# Substitutions in a minibinder designed against an FMN reductase

The target was an FMN reductase from the Terrabacteria group, and the sequence used may represent one domain of the protein. The binding site consisted mostly of loops, with contributions from helices and a strand.

Target sequence: MSKLKIIVGTTRPTRNADRVTAWVQAAATSHGAFEVEVLDLRDWPLPFFAEHFGSVGDINDPTYSQPLVKAWNRAVKDADAYLVVTGEYNHSVPGVLKNAIDTVWLSHAFRNKPVAAVGYSAGIGGGIRSLEHLAQIMVETEAVPLRNTVVMPFITDAFDDTGQPTNPATSASLQVLLDDLAWWSTALERARAAGELVPGRMRLRDLTLKAQAAATRAS

Starting sequence of the 89-residue minibinder: MKFKNAEDVLKFMEEYVFDDEADIEFLAFVLERMTPEQLEEFIERLEKILDITDKAEFYSAIKKILQEILGDRFDELTEEFIEKLRRER

The two are predicted to dock like this:
């Protein structure tokens, strides 16, 4: 089974994130492909990101400046896949979510792992802009953001008395998301086990030096 | 009636209710797909909730009215509009 971390990307007290997370957690658990843990940012009062090479100790085994930062990096790294539950603040991801992602530093915790997303909002947008921005952010971490997301408009009226979405297409979209996530997680687990590529910036540097040397020899 | 047509409703909602352009565009998308009878009912019901001052409560009331008038069409139009947003971005 893949280790799935559900990251809840808001800290303000709101019943919407709680209902969405409960629904997502239940569906992911019932899917059968995942060992599920919730990382709720309300339980992780991370400082504003301020780590640098002078604050981490050994860059190959960072201690970071604070135990909470180290604990966060360990908790996030101990995963095969991620599912981010988030609203949309000012057309983008909530600041606390961005800070939590920035705080994953030198552990490379997201690298070569799939990231799925569930967005919500009070109006029609369903968090769609936040999810688009999140995908771009996760590309930079060398994660694999997945195309098939859940977008939940009108979130205050989205659930029935049993905690299920009133729109059956919403439940179908979560099933699609979880199937994709399981497939990508299995594929990337095998790829990581077979050996990860050296980061692209390092490969680019090496290839550039070789090309420059070849050009110099030809002149 | 305070509103004569969909354009009056959209101007009111843009000026006083919606901060998000997507919500205005969605309401326009839905209203233009209503029958004249459905639009008249929507306007009548909208005028009865104008005293709601909390924006989240007002959004919920609008959604409820649209859902009751359109039935299953509401979810279909919502999904169609979200897919339009995905392709345009």
């Amino acid at each position: 089974m893949s280790k799935l971390k559900i990251i809840v990307g808001t800290t303000r007290p709101t019943r919407n994130a709680d209902r969405v997370t409960a629904w997502v957690q239940a569906a992911a658990t019932s899917h059968g492909a995942f060992e599920v843990e919730v990382l709720d940012l309300r339980d992780w009062p991370l400082p504003f990101f301020a780590e640098h090479f002078g604050s981490v100790g050994d860059i190959n085994d960072p201690t970071y400046s604070q135990p909470l930062v180290k604990a966060w990096n360990r908790a996030v790294k101990d995963a095969d896949a991620y599912l981010v539950v988030t609203g949309e603040y000012n057309h983008s991801v909530p600041g606390v979510l961005k800070n939590a992602i920035d705080t994953v530093w030198l552990s490379h915790a997201f690298r070569n792992k799939p990231v799925a997303a569930v967005g919500y909002s009070a109006g029609i947008g369903g968090g769609i802009r936040s999810l688009e921005h999140l995908a771009q952010i996760m590309v930079e971490t060398e994660a694999v953001p997945l195309r098939n997301t859940v977008v939940m408009p009108f979130i205050t009226d989205a659930f029935d008395d049993t905690g299920q979405p009133t729109n059956p297409a919403t439940s179908a979209s979560l099933q699609v998301l979880l199937d994709d996530l399981a497939w990508w997680s299995t594929a990337l687990e095998r790829a990581r086990a077979a050996g990860e590529l050296v980061p692209g910036r390092m490969r680019l540097r090496d290839l550039t030096l070789k090309a420059q040397a070849a050009a110099t020899r030809a002149s | 009636m305070k509103f004569k047509n969909a354009e009056d409703v959209l101007k009111f909602m843009e000026e006083y209710v919606f901060d998000d352009e997507a919500d205005i565009e969605f309401l326009a998308f839905v209203l233009e797909r209503m029958t004249p009878e459905q639009l008249e009912e929507f306007i009548e019901r909208l005028e009865k909730i104008l005293d709601i001052t909390d924006k989240a409560e007002f959004y919920s009331a609008i959604k409820k009215i649209l859902q009751e008038i359109l039935g299953d069409r509401f979810d279909e139009l919502t999904e169609e509009f979200i897919e339009k947003l995905r392709r345009e971005r």

All structures and binding outcomes described here were predicted by computation, and none was measured.

In the starting model, binder residues F26, F74, T78, F81 and I82 covered a hydrophobic patch formed by target I124, V151, P153 and F154. Polar target residues, including R129, E132, T149, D157 and N167, made up much of the remaining site. Each mutant was built from and compared with the best design at that point, called the parent.

## Helices 4 and 5 at the polar rim

For the D75Y mutant, the interface with the target was predicted to bind better. D75, in binder helix 5, had only grazed target N167, whereas the tyrosine lay against target T166 and N167 and formed a hydrogen bond with T166. Its longer reach and broad ring probably suited this uncharged loop better than a short carboxylate did. Nearby, binder K63 and K64 gained contacts with target D157, while binder S60 lost its hydrogen bond to that residue. The mutant became the parent.

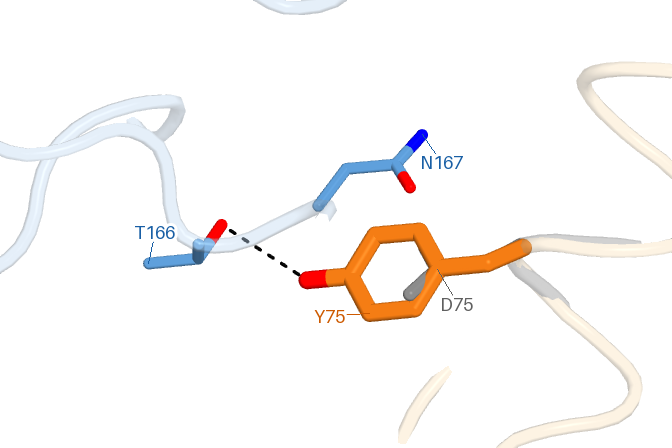
D75Y beside target T166 and N167, with the old side chain in gray, the new one in orange and target residues in blue. These views use one predicted model apiece and draw its polar contacts as dashes; the text follows the consensus of the predictions, so the two can differ.

As a result of K63I, predicted affinity was essentially neither gained nor lost. The lysine in binder helix 4 had touched target F154 and D157, forming both a salt bridge with D157 and a hydrogen bond to its backbone. Isoleucine kept only the F154 contact. Binder Y59 now also reached F154, and binder S60 recovered its hydrogen bond to target D157, which may have compensated. The parent was retained.

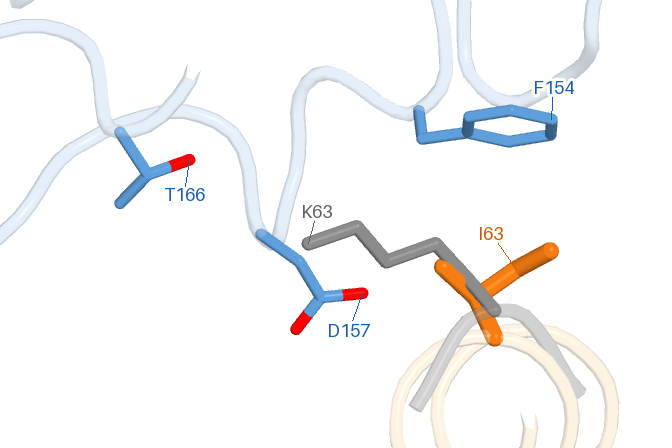
K63I with target F154, D157 and T166.

The S60H mutant was predicted to engage the target less strongly than the parent did. The serine had made only glancing contact with target T156 and D157. Histidine rested against D157, but binder K63 lost its hydrogen bond to that residue's backbone and binder K64 lost its contact there. The ring may have crowded helix 4 against the target loop, and the substitution was discarded.

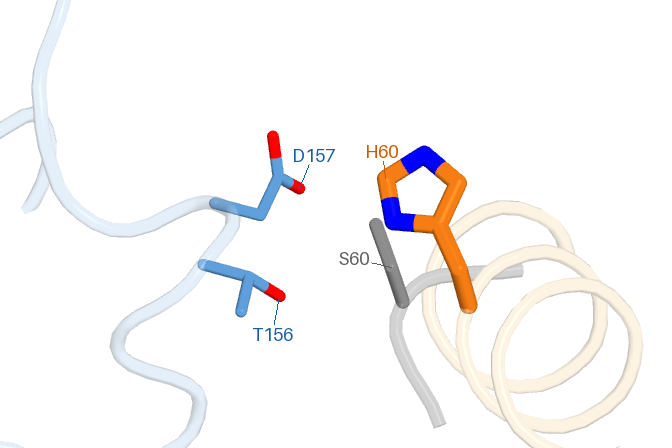
S60H with target T156 and D157.

## The hydrophobic patch and the binder's C-terminal region

For the F26M mutant, the modelled interface bound worse. F26, in binder helix 2, had spanned target I124 and F154, while methionine reached only I124. Hydrogen bonds from binder Y75 and E79 to target T166 and N167 also disappeared, and new contacts elsewhere, including a salt bridge from binder E83 to target R147, apparently did not make up the difference. A flexible chain seemed a poor replacement for the aromatic ring, and F26 was kept.

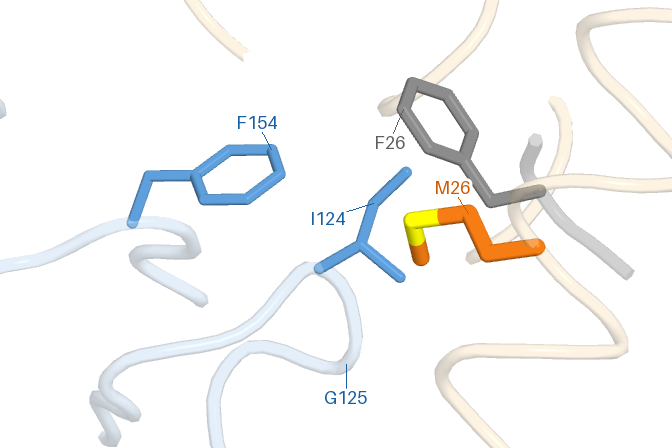
F26M with target I124, G125 and F154.

R89T left the computed affinity about where it had been. The binder's terminal arginine had leaned on target E132, which the shorter threonine scarcely reached, and binder R86 picked up a contact with target I128. The terminal contact therefore appeared to be minor or easily replaced. The parent did not change.

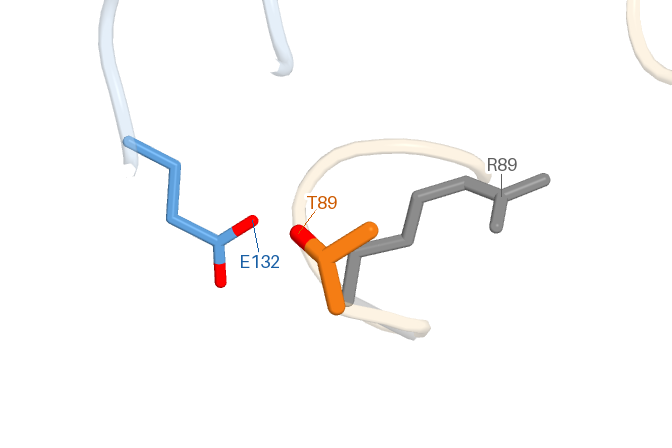
R89T with target E132.

The mutant carrying L85V and R86E was predicted to engage the target far less strongly than the parent did. In the parent, binder L85 had brushed target I128, and binder R86 had hydrogen-bonded to target T149 while lying near the like-charged target R147. Glutamate might have relieved that repulsion, yet the mutant could not be placed reliably on the target. Its contacts were thus unknown, and the loss could not be assigned to either substitution. Both were dropped.

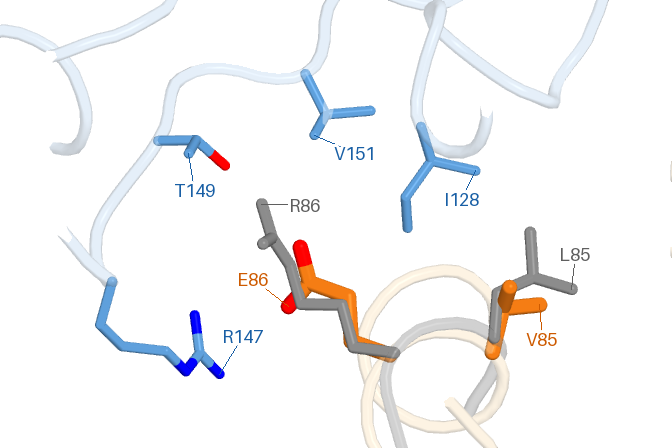
R86E and L85V with target I128, R147, T149 and V151.

With D23N and Y59R together, the interface was predicted to bind worse. Asparagine preserved the hydrogen bond from binder position 23 to the backbone of target I124. Binder Y59 had lain against target A122 and G123, but arginine found no stable partner. Such small residues leave a surface that a flat ring can cover, so Y59R was the likelier cause, although it was not tested alone. Neither substitution was kept.

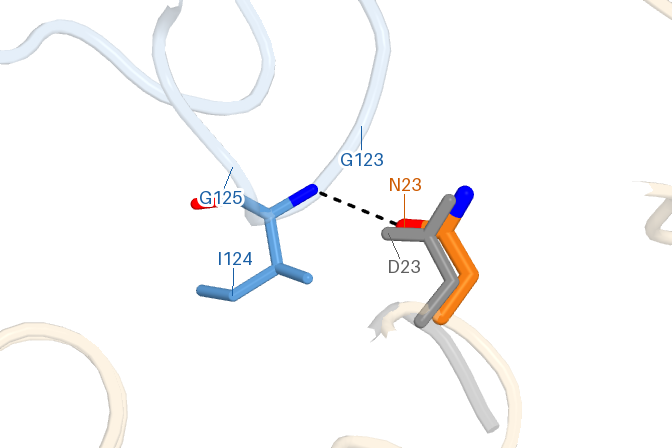
D23N with target G123, I124 and G125.

As a result of R86K, predicted affinity was lost. Lysine settled against target I128 and no longer sat close to target R147, but it gave up the hydrogen bond to target T149. Since the charge was unchanged, the result suggested that the reach and hydrogen-bonding geometry of arginine outweighed the nearby repulsion. R86 was retained.

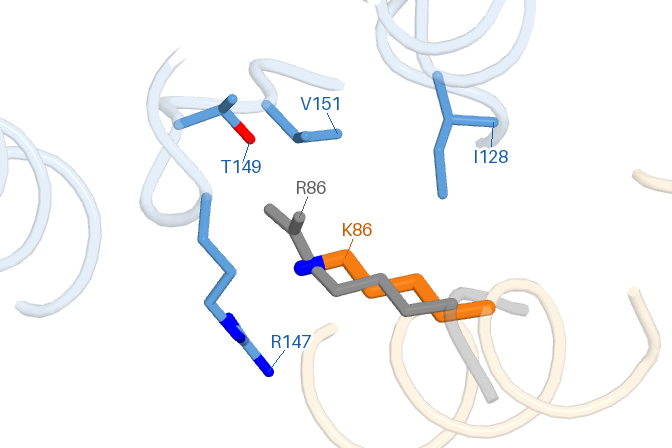
R86K with target I128, R147, T149 and V151.

## The target loops around F154 and T166

The mutant combining Y75P and F81Y was expected to engage the target less strongly than the parent did. Proline lost the contacts that binder Y75 had made with target T166 and N167, whereas binder Y81 still touched target I124, as phenylalanine had. Binder K63 also loosened its hold on target D157. Removal of the ring at position 75, perhaps with a disturbance of helix 5, was a plausible cause, but a cost from the new hydroxyl at position 81 could not be excluded. The pair was set aside.

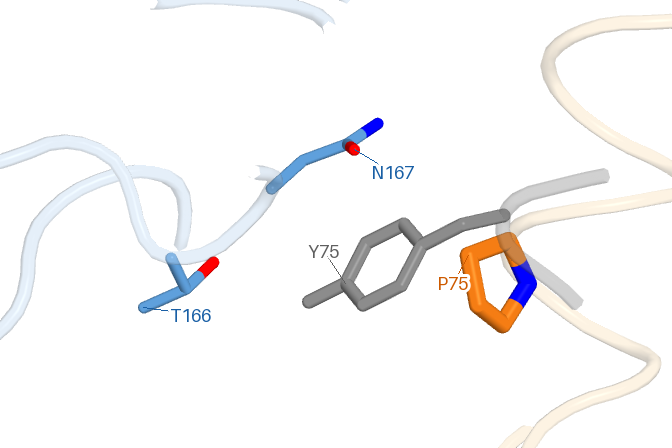
Y75P with target T166 and N167.

For the K63N mutant, the modelled interface bound about as well as before. Like isoleucine, asparagine kept the contact with target F154 and lost those with target D157. Again, binder Y59 reached F154 and binder S60 hydrogen-bonded to D157. Similar results from a polar and a hydrophobic replacement implied that the lysine's salt bridge was dispensable. The parent was unchanged.

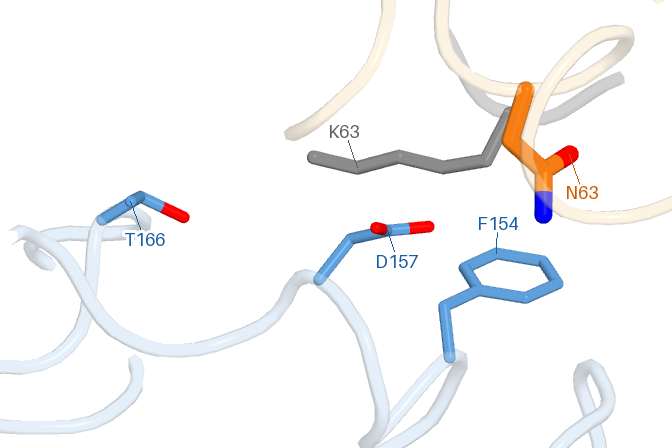
K63N with target F154, D157 and T166.

F26P and Y75S together caused a large loss of predicted affinity. They removed the binder rings that had met target I124 and F154 in the patch and target T166 and N167 at the rim, and no dependable bound arrangement emerged. Proline, which lacks a backbone amide hydrogen, may also have disrupted helix 2. The effects could not be separated, and neither substitution was carried forward.

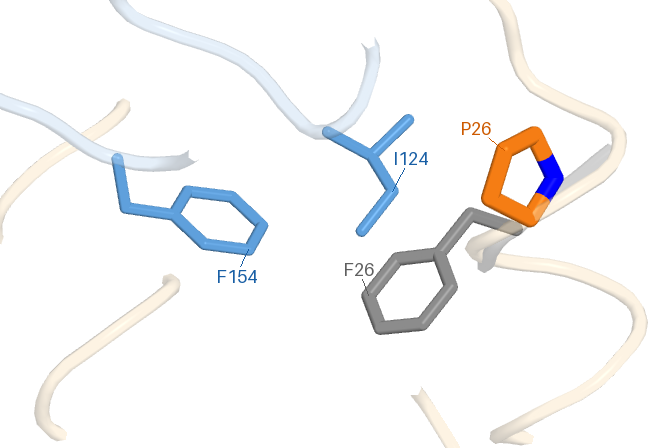
F26P with target I124 and F154, the mutant being superimposed on the parent's pose.

The S60N mutant engaged the target less strongly in the prediction than the parent did. Asparagine formed a hydrogen bond with target T156, which serine had only skimmed, but binder K63 and K64 ceased to pack against target D157. As with histidine, a larger side chain made a contact of its own while the design fared worse, suggesting limited room at this position. S60 was kept.

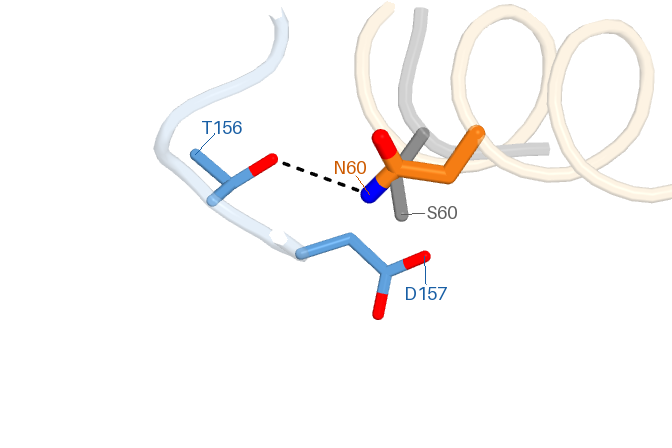
S60N with target T156 and D157.

## Helix 2 and the other interface helices

For the A22L mutant, the interface was predicted to bind better. The alanine in binder helix 2 had hardly reached target I124 and R129, whereas leucine packed against R129, probably using the nonpolar stretch of the arginine side chain. Binder R86 also gained a hydrogen bond to the backbone of target T149. Binder K64 lost its contact with target D157, so that contact was evidently not essential. The design with D75Y and A22L became the parent.

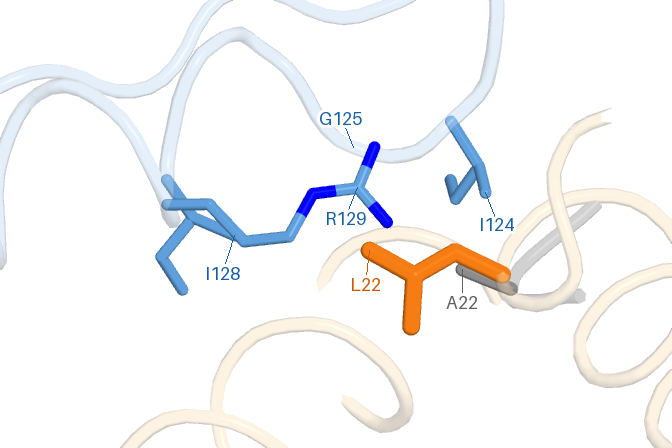
A22L with target I124, G125, I128 and R129.

As a result of Y59M and R86K, computed affinity fell. Methionine made no lasting contact where binder Y59 had covered target A122 and G123. Lysine lost the hydrogen bonds from binder R86 to the side chain and backbone of target T149. R86K had already been unfavorable alone in the earlier parent, so any added cost of Y59M remained uncertain. Both were discarded.

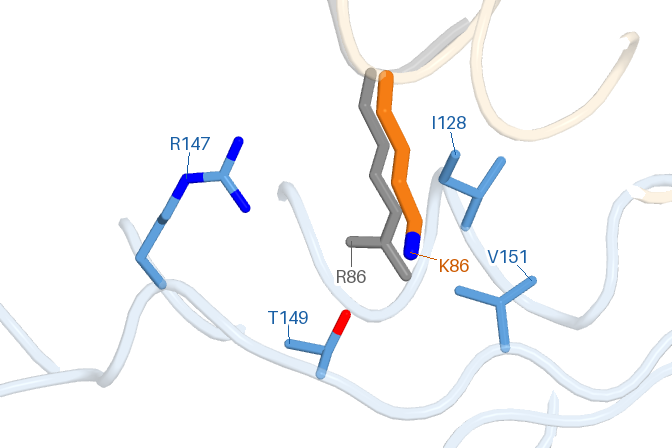
R86K with target I128, R147, T149 and V151.

The L22V mutant was predicted to engage the target less strongly than the parent did. Valine touched target I124 in place of target R129. Together with the alanine comparison, this suggested that binder position 22 needed enough length to pack against R129, although valine's lower helix propensity may also have contributed. L22 was retained.

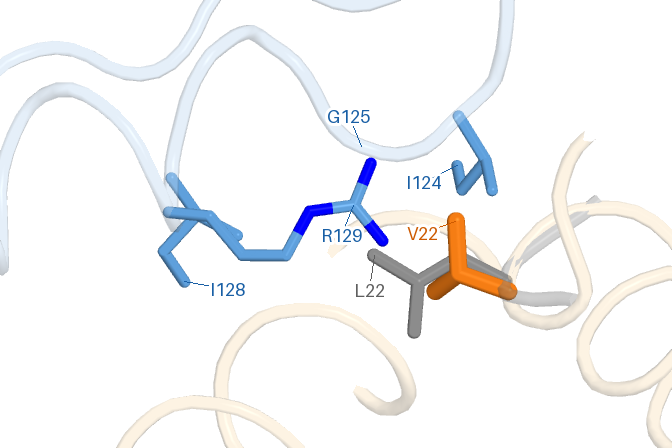
L22V with target I124, G125, I128 and R129.

For the F26I mutant, the interface was predicted to bind far worse. Binder F26 had bridged target I124 and F154, and with isoleucine no trustworthy model of the complex was obtained. As with methionine, hydrophobicity alone appeared insufficient, and the shorter, β-branched side chain may have fitted both the patch and the helix still less well. The substitution was rejected.

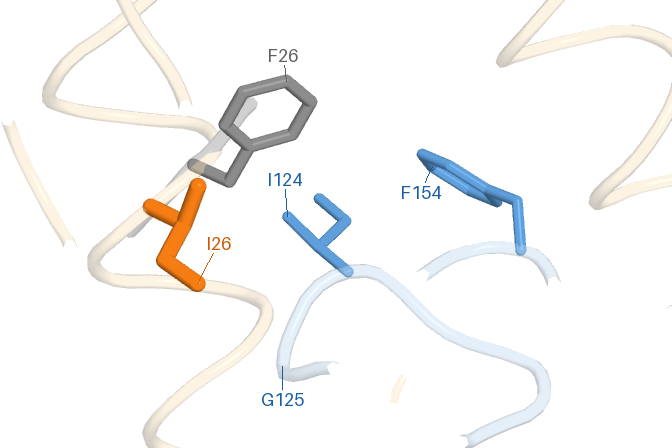
F26I with target I124, G125 and F154.

I24V and I65L together produced a large gain in predicted affinity. Neither binder position, in helices 2 and 4 respectively, made a persistent target contact before or after the change. Binder Y59 gained a contact with target F154, but this had also appeared in mutants that did not improve, so the contacts did not explain the gain. Altered packing among the binder's helices was one possibility, and neither substitution could be credited alone. Both were carried forward.

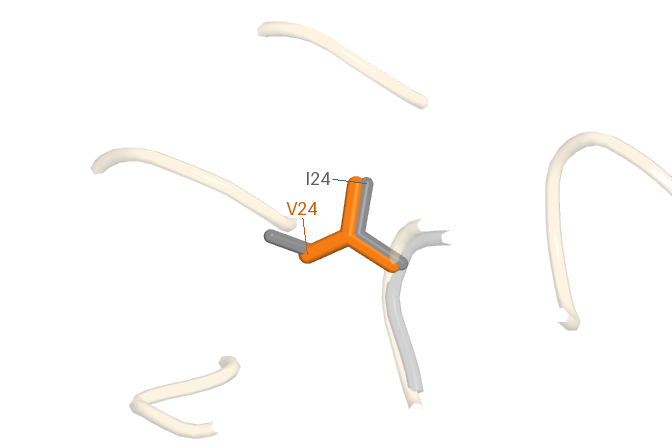
I24V, with no target residue near enough to be drawn.

## The interface as a whole

The best design carried A22L, I24V, I65L and D75Y. It was predicted to bind far better than the starting design, and its interface was modelled with confidence.

Final sequence: MKFKNAEDVLKFMEEYVFDDELDVEFLAFVLERMTPEQLEEFIERLEKILDITDKAEFYSAIKKLLQEILGDRFYELTEEFIEKLRRER

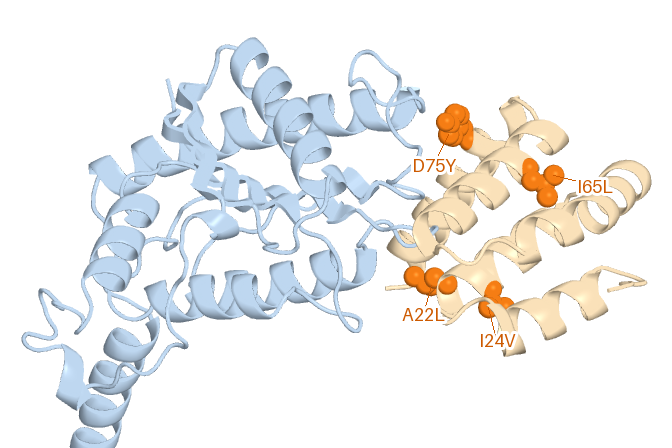
The final complex, with the target in pale blue, the binder in pale orange and side chains that differ from the start as orange spheres.

The predictions favored a binder that covered target I124, V151, P153 and F154 with largely nonpolar side chains, here F26, F74, T78, F81 and I82. The clearest preference was for phenylalanine at binder position 26, spanning target I124 and F154. Around this patch, they favored leucine at binder position 22 against target R129, tyrosine at 75 against target T166 and N167, and arginine at 86 hydrogen-bonded to target T149. Tyrosine at binder position 59 and the pairing of V24 with L65 were also supported, though only by double mutants.

Binder positions 63 and 89 tolerated the uncharged replacements tried. The predictions argued against non-aromatic residues at binder position 26, side chains larger than serine at 60, side chains shorter than leucine at 22, and replacement of the arginine at 86, even by lysine.